# Side-chain variants of a minibinder against serine/arginine repetitive matrix protein 1

The starting design is a 63-residue minibinder that has no reliably predicted position on its target, serine/arginine repetitive matrix protein 1. All structures and binding outcomes described here come from computational prediction rather than experiment.

The target sequence, which may represent a single domain: METAERFRAAVEKRDLAALEDLFAEDIRLYSPVKFTPFEGRRMVMGLFGVLLRTFEDLRYVGYFEGAAETSSDGQEAPSAILPFRAVVNGRQIHGIDLLQFDGAGRVKEFTVMVRPQSAVQALGQAVLDGLVADGLVPGPGTAPA

The starting binder: SDEDTDLRFAFMLVYALLALADAEVAAETGGGEARRNARRQKRALERVERDYEAFLRRWRRRQ

A model of the two together, with the target as the first chain:
């Protein structure tokens, strides 16, 4: 699917503007560390700003396409799966990105699955640390305003 | 900006929910400190929820 190719290229080039153009305004991101999604293009772009600088040696190693029910309403949507490899803080990350598209061809749901358990933990901590560094989450010993 | 503040609250809420979920799991098999921590995280989540609701009311009035 064309959007999946553009997504892969944007991620590999760390091109945040190109990514933002591919996302639906009401995109939902389902992370490997919590069941409920991150919601909205602003929030998801904040996450990608951290993710793209957090992953080292990120590369996509496969491609699958088809259709699957979305998590939000169970309706079938055109879908792509992009397996990937990366490193976070010296720990190997093996994962898949599931992209599901709306009628305009934008990404409306994005689901990440990662193995092994220690990689999930390392990634979760690195993302939180990055959100703290970006001022999106209060850091340790910093009271919310 | 109000948009930046909204984004910060959205992230705070997400991470307060995650912290509570982790604390509740730990409290299932932990001792008194784990249970006290779960109560602390629940109160922290409730504070974030109240502050976010108050902010959204103020923002809506300004529009």
């Amino acid at each position: 699917m064309e959007t999946a190719e553009r997504f892969r290229a944007a991620v590999e080039k760390r091109d945040l503007a190109a990514l933002e153009d591919l996302f639906a305004e009401d995109i939902r991101l389902y992370s490997p560390v919590k069941f409920t999604p991150f919601e909205g293009r602003r929030m998801v772009m904040g996450l990608f700003g951290v993710l793209l600088r957090t992953f080292e040696d990120l590369r996509y190693v496969g491609y699958f396409e088809g259709a699957a029910e979305t998590s939000s309403d169970g309706q079938e949507a055109p879908s792509a799966i992009l397996p990937f490899r990366a490193v976070v803080n010296g720990r190997q990350i093996h994962g898949i990105d599931l992209l599901q598209f709306d009628g305009a061809g934008r990404v409306k749901e994005f689901t990440v699955m990662v193995r092994p358990q220690s990689a999930v933990q390392a990634l979760g901590q690195a993302v939180l640390d990055g959100l703290v560094a970006d001022g999106l989450v209060p850091g340790p010993g910093t009271a919310p305003a | 900006s109000d948009e930046d503040t909204d984004l910060r609250f959205a992230f705070m809420l997400v991470y307060a929910l995650l912290a509570l979920a982790d604390a509740e799991v730990a409290a299932e098999t932990g001792g008194g400190e784990a249970r006290r921590n779960a109560r602390r995280q629940k109160r922290a989540l409730e504070r974030v929820e109240r502050d976010y609701e108050a902010f959204l009311r103020r923002w809506r009035r300004r529009q």

Each round compares one mutation with the parent sequence, meaning the best design so far.

Round 1. R8I is predicted to diminish binding. The mutation replaces a long, positively charged side chain in the binder's first helix with a branched hydrocarbon. Neither version settles convincingly on the target, so contacts cannot explain the loss. Arg8 stays.

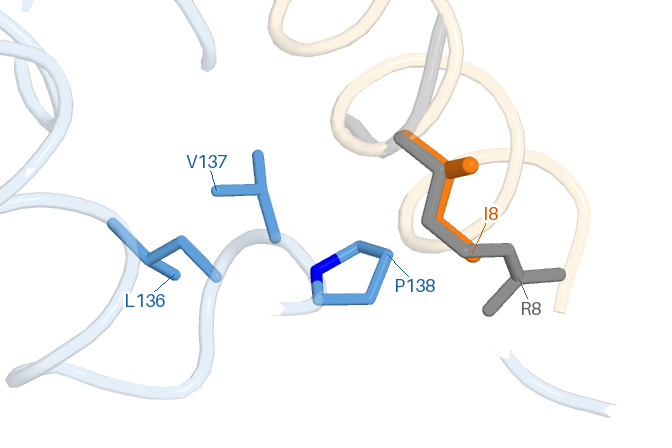
R8I near target Leu136, Val137 and Pro138, with the old binder overlaid on the new pose, the old side chain gray, the new one orange and target residues blue. In every panel, a dashed line is a polar contact in that particular model; a bond that most other predictions lack is treated as absent in the text.

Round 2. F11Y also diminishes predicted binding. Tyrosine keeps the aromatic ring of binder Phe11 and adds a polar hydroxyl at its tip. With the binder's placement still uncertain, the surroundings of that hydroxyl are unknown, and the mutation is set aside.

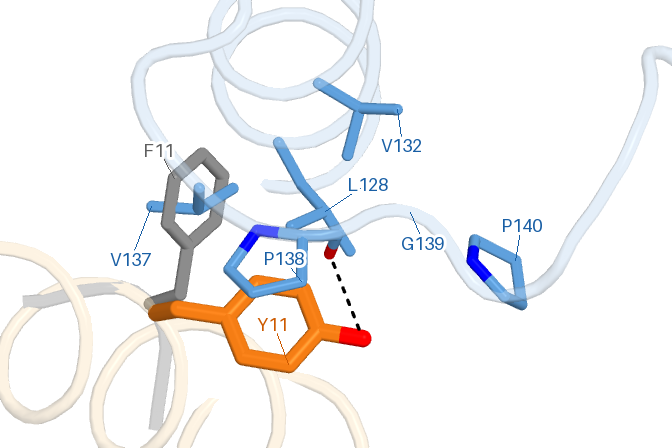
F11Y near target Leu128, Val132 and Val137, with the old binder overlaid on the new pose.

Round 3. With F11L, binding is again expected to diminish. Leucine is hydrophobic like phenylalanine, but smaller and without a flat ring. Hydrophobicity alone may therefore be insufficient here, although there is no dependable pose against which to check the idea.

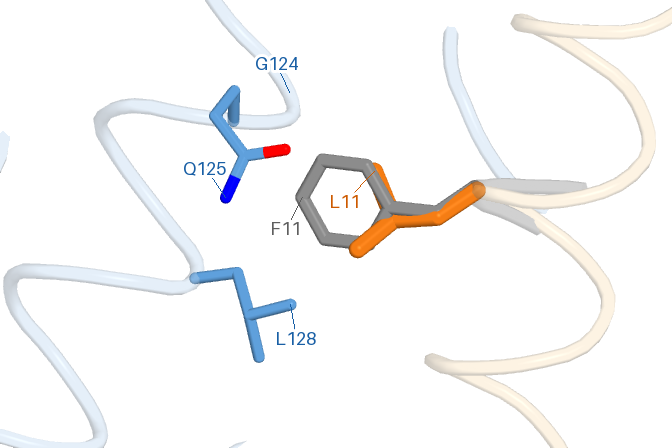
F11L near target Gly124, Gln125 and Leu128, with the old binder superposed on the new pose.

Round 4. F11W is predicted to diminish binding, and the larger ring system leaves the placement unresolved. A more polar, a smaller and a bulkier side chain have each fared worse than Phe11, which suggests a preference for phenylalanine's particular size and nonpolar ring. The parent sequence keeps it.

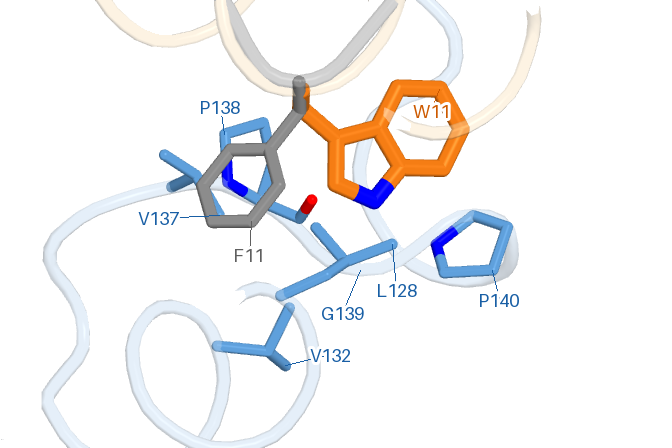
F11W beside target Leu128, Val132 and Pro138, with the old binder overlaid on the new pose.

Round 5. A10W diminishes computed binding. It exchanges a methyl group on the first helix for a bulky indole. Neither complex is defined well enough to show why this is unfavorable, and the starting design remains the parent sequence.

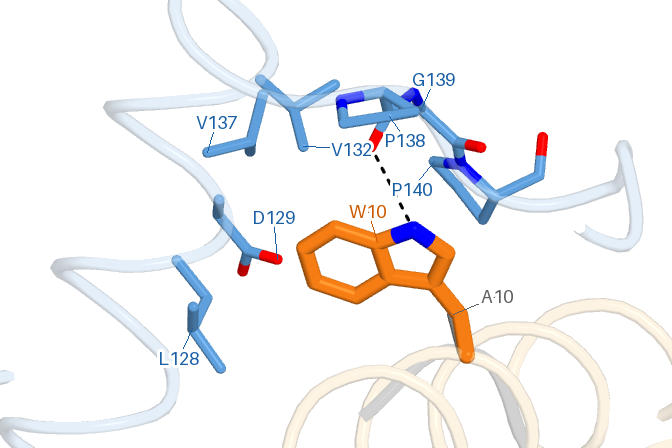
A10W near target Leu128, Asp129 and Val132, with the old binder superposed on the new pose.

Round 6. A21H is predicted to boost binding. The binder now takes up a credible position on the target, yet His21, farther along the first helix, makes no consistent contact with it. Histidine offers a ring and hydrogen-bonding atoms that alanine lacks, but no direct interaction accounts for the gain. A21H enters the parent sequence.

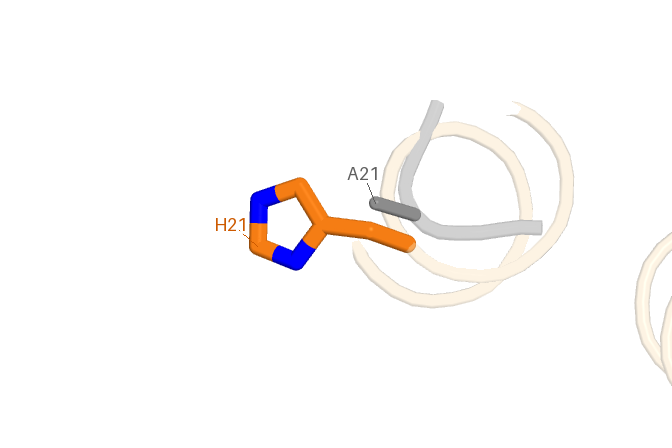
A21H, with no target residue near enough to be drawn.

Round 7. V14M sharply diminishes predicted binding. In the parent sequence, Val14 rests against target Lys34, Phe38 and Met43, bridging a loop and a helix. With methionine, the binder loses its defined position. A plausible reading is that the longer side chain does not fit the space that compact valine occupies. Val14 is retained.

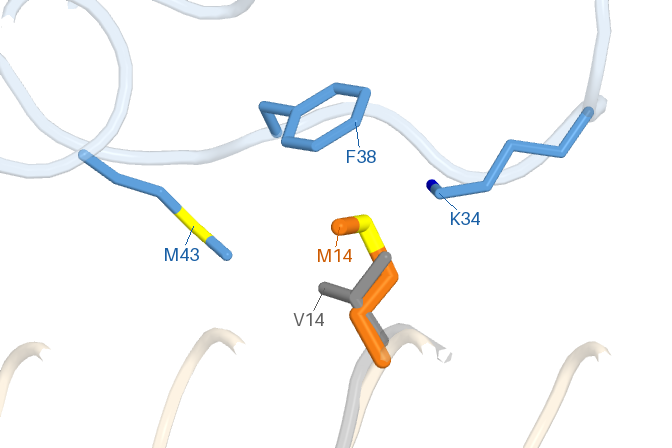
V14M with target Lys34, Phe38 and Met43.

Round 8. Y15M is expected to diminish binding greatly. Binder Tyr15 lies against a hydrophobic group of target residues, Phe38, Leu128, Leu131 and Val137, whereas the variant cannot be placed with confidence. Methionine's narrow, flexible chain probably cannot cover this surface as a broad ring does, and Tyr15 stays.

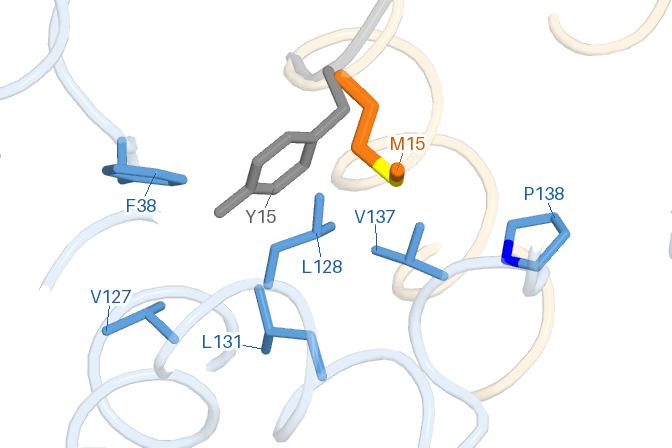
Y15M near target Phe38, Leu128, Leu131 and Val137, with the variant overlaid on the earlier design's pose.

Round 9. L17K is predicted to boost binding substantially. Neither leucine nor lysine at this first-helix position touches the target consistently, so the contacts leave the improvement unexplained. One possibility is that a charged side chain suits a partly exposed site better than a hydrophobic one. The parent sequence now carries L17K/A21H.

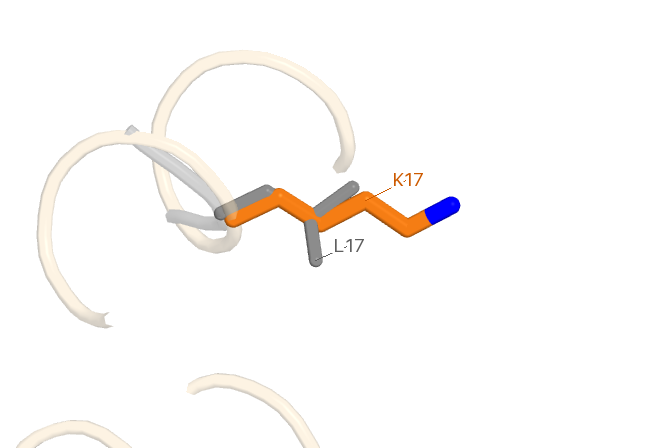
L17K, with no target residue within drawing distance.

Round 10. L7D greatly diminishes modelled binding. Binder Leu7 nestles against target Arg42, Met43 and Leu136, and with aspartate there is no longer a reliable pose. Although a nearby arginine could in principle pair with a carboxylate, losing nonpolar packing and placing a charge beside methionine and leucine probably cost more. Leu7 is kept.

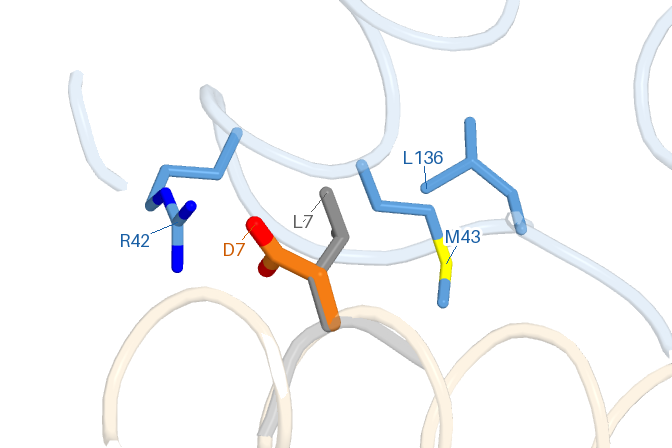
L7D near target Arg42, Met43 and Leu136, with the variant superposed on the earlier design's pose.

Round 11. With V14L, binding is predicted to diminish steeply. Valine's packing against target Lys34, Phe38 and Met43 gives way to an uncertain placement of the whole binder. Leucine is only one carbon larger, but it branches farther from the backbone. As with methionine, the extra reach seems hard to accommodate, and valine remains.

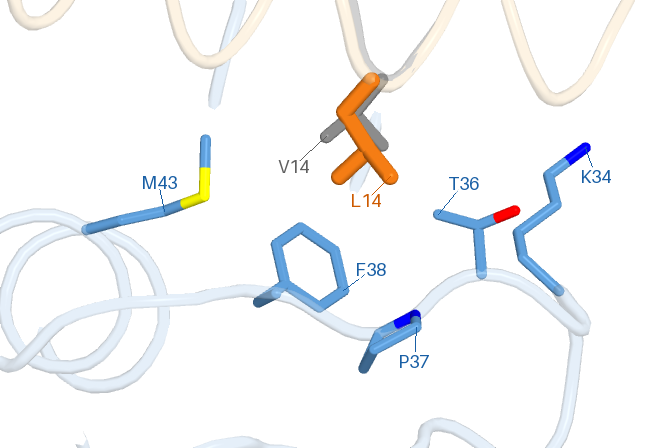
V14L with target Lys34, Thr36, Phe38 and Met43.

Round 12. A10F is expected to diminish binding by a wide margin. Binder Ala10 only grazes target Met43, and the phenylalanine variant finds no convincing position. Together with A10W, this suggests that there is little room for a large ring, so a light contact need not signal a cavity waiting to be filled. Ala10 stays.

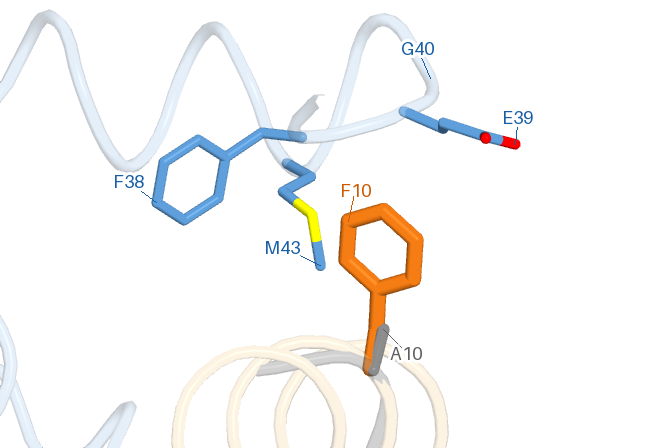
A10F near target Phe38, Glu39, Gly40 and Met43, with the variant overlaid on the earlier design's pose.

Round 13. V14I strongly diminishes predicted binding. Isoleucine meets the same target residues as valine, Lys34, Phe38 and Met43, so the contacts alone do not explain the drop. It preserves valine's branching next to the backbone and adds just one carbon. Since methionine and leucine are also larger, a tight size limit would fit all three results. The parent sequence is unchanged.

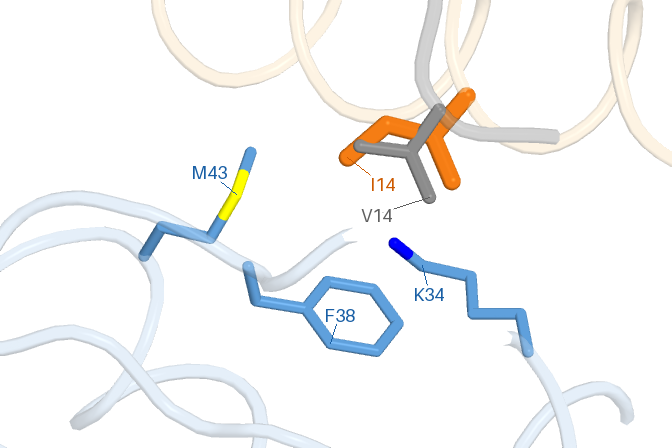
V14I beside target Lys34, Phe38 and Met43.

Round 14. L18S is predicted to boost binding. Binder Leu18 merely brushes target Val33 and Lys34, while serine sits against Lys34 and forms a hydrogen bond to the backbone of Phe35. A small polar side chain appears to suit this loop, whose backbone offers a bonding partner. The neighbors adjust too: binder Val14 and Lys17 gain contact with target Thr36, and binder Tyr15 with target Lys34. Meanwhile, binder Phe11 loses target Leu47, and binder Val14 loses target Lys34. The benefit may reflect both the hydrogen bond and this repacking, and L18S is carried forward.

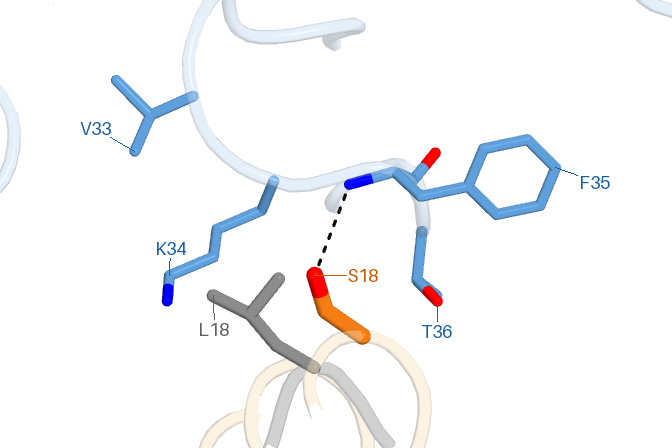
L18S with target Val33, Lys34, Phe35 and Thr36.

Round 15. Y15H diminishes computed binding. Binder Tyr15 reaches target Lys34, Phe38, Leu128, Leu131 and Val137, but histidine keeps only Lys34. A new backbone hydrogen bond between binder Ser18 and target Thr36 evidently does not compensate. The smaller, more polar ring seems a poor match for the hydrophobic patch, and Tyr15 is retained.

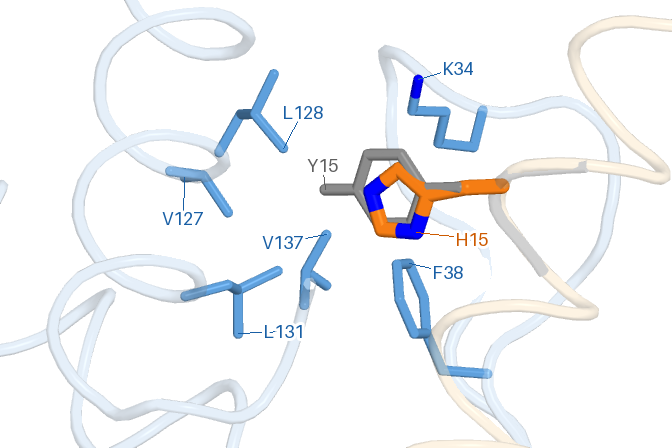
Y15H with target Lys34, Phe38, Leu128, Leu131 and Val137.

Round 16. T5V leaves predicted binding essentially unchanged. Near the start of the first helix, a hydroxyl is exchanged for a methyl group of similar size. Neither residue has a lasting contact with the target, which is consistent with the neutral result. The parent sequence keeps Thr5.

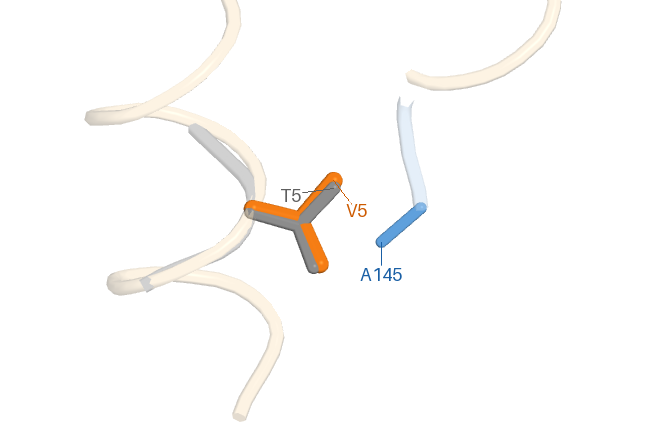
T5V with target Ala145.

The best design in the series is L17K/L18S/A21H. It is predicted to bind far better than the start, and its interface is modelled with confidence.

Its sequence: SDEDTDLRFAFMLVYAKSALHDAEVAAETGGGEARRNARRQKRALERVERDYEAFLRRWRRRQ

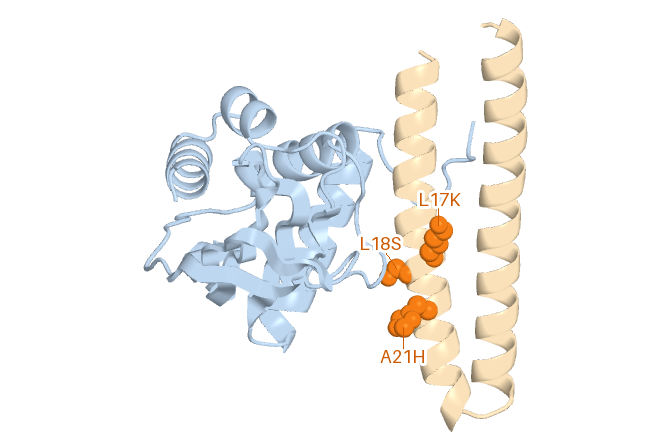
The whole final complex, with the target pale blue, the binder pale orange and the side chains that differ from the start shown as orange spheres.

For this target, the predictions favor a binder that presents one helix with a closely fitted, largely hydrophobic face. Binder Leu7 supplies nonpolar packing against target Arg42, Met43 and Leu136. Binder Phe11 lies among target Phe38, Met43, Leu131, Leu136 and Val137, and is preferred to tyrosine, leucine and tryptophan, although those comparisons involve uncertain poses. Position 14 calls for compact valine against target Thr36, Phe38 and Met43. Position 15 favors tyrosine's broad ring, which spans from target Lys34 and Phe38 to Leu128, Leu131 and Val137.

Beside the target loop from Lys34 to Thr36, the predictions favor polar side chains: serine at binder position 18 to hydrogen-bond with the backbone, lysine at 17 and histidine at 21. In the final complex, the latter two touch target Thr36 and Phe35 respectively, though neither has a steady contact when first introduced. Elsewhere on the rim, binder Glu3 makes a backbone hydrogen bond with target Arg42, binder Arg8 meets target Gly135 and Leu136, and binder Met12 meets target Pro138 and Pro144.

The changes to avoid, by these predictions, are aspartate at binder position 7, isoleucine at 8, a bulky aromatic ring at 10, a side chain larger than valine at 14, and a smaller substitute for tyrosine at 15.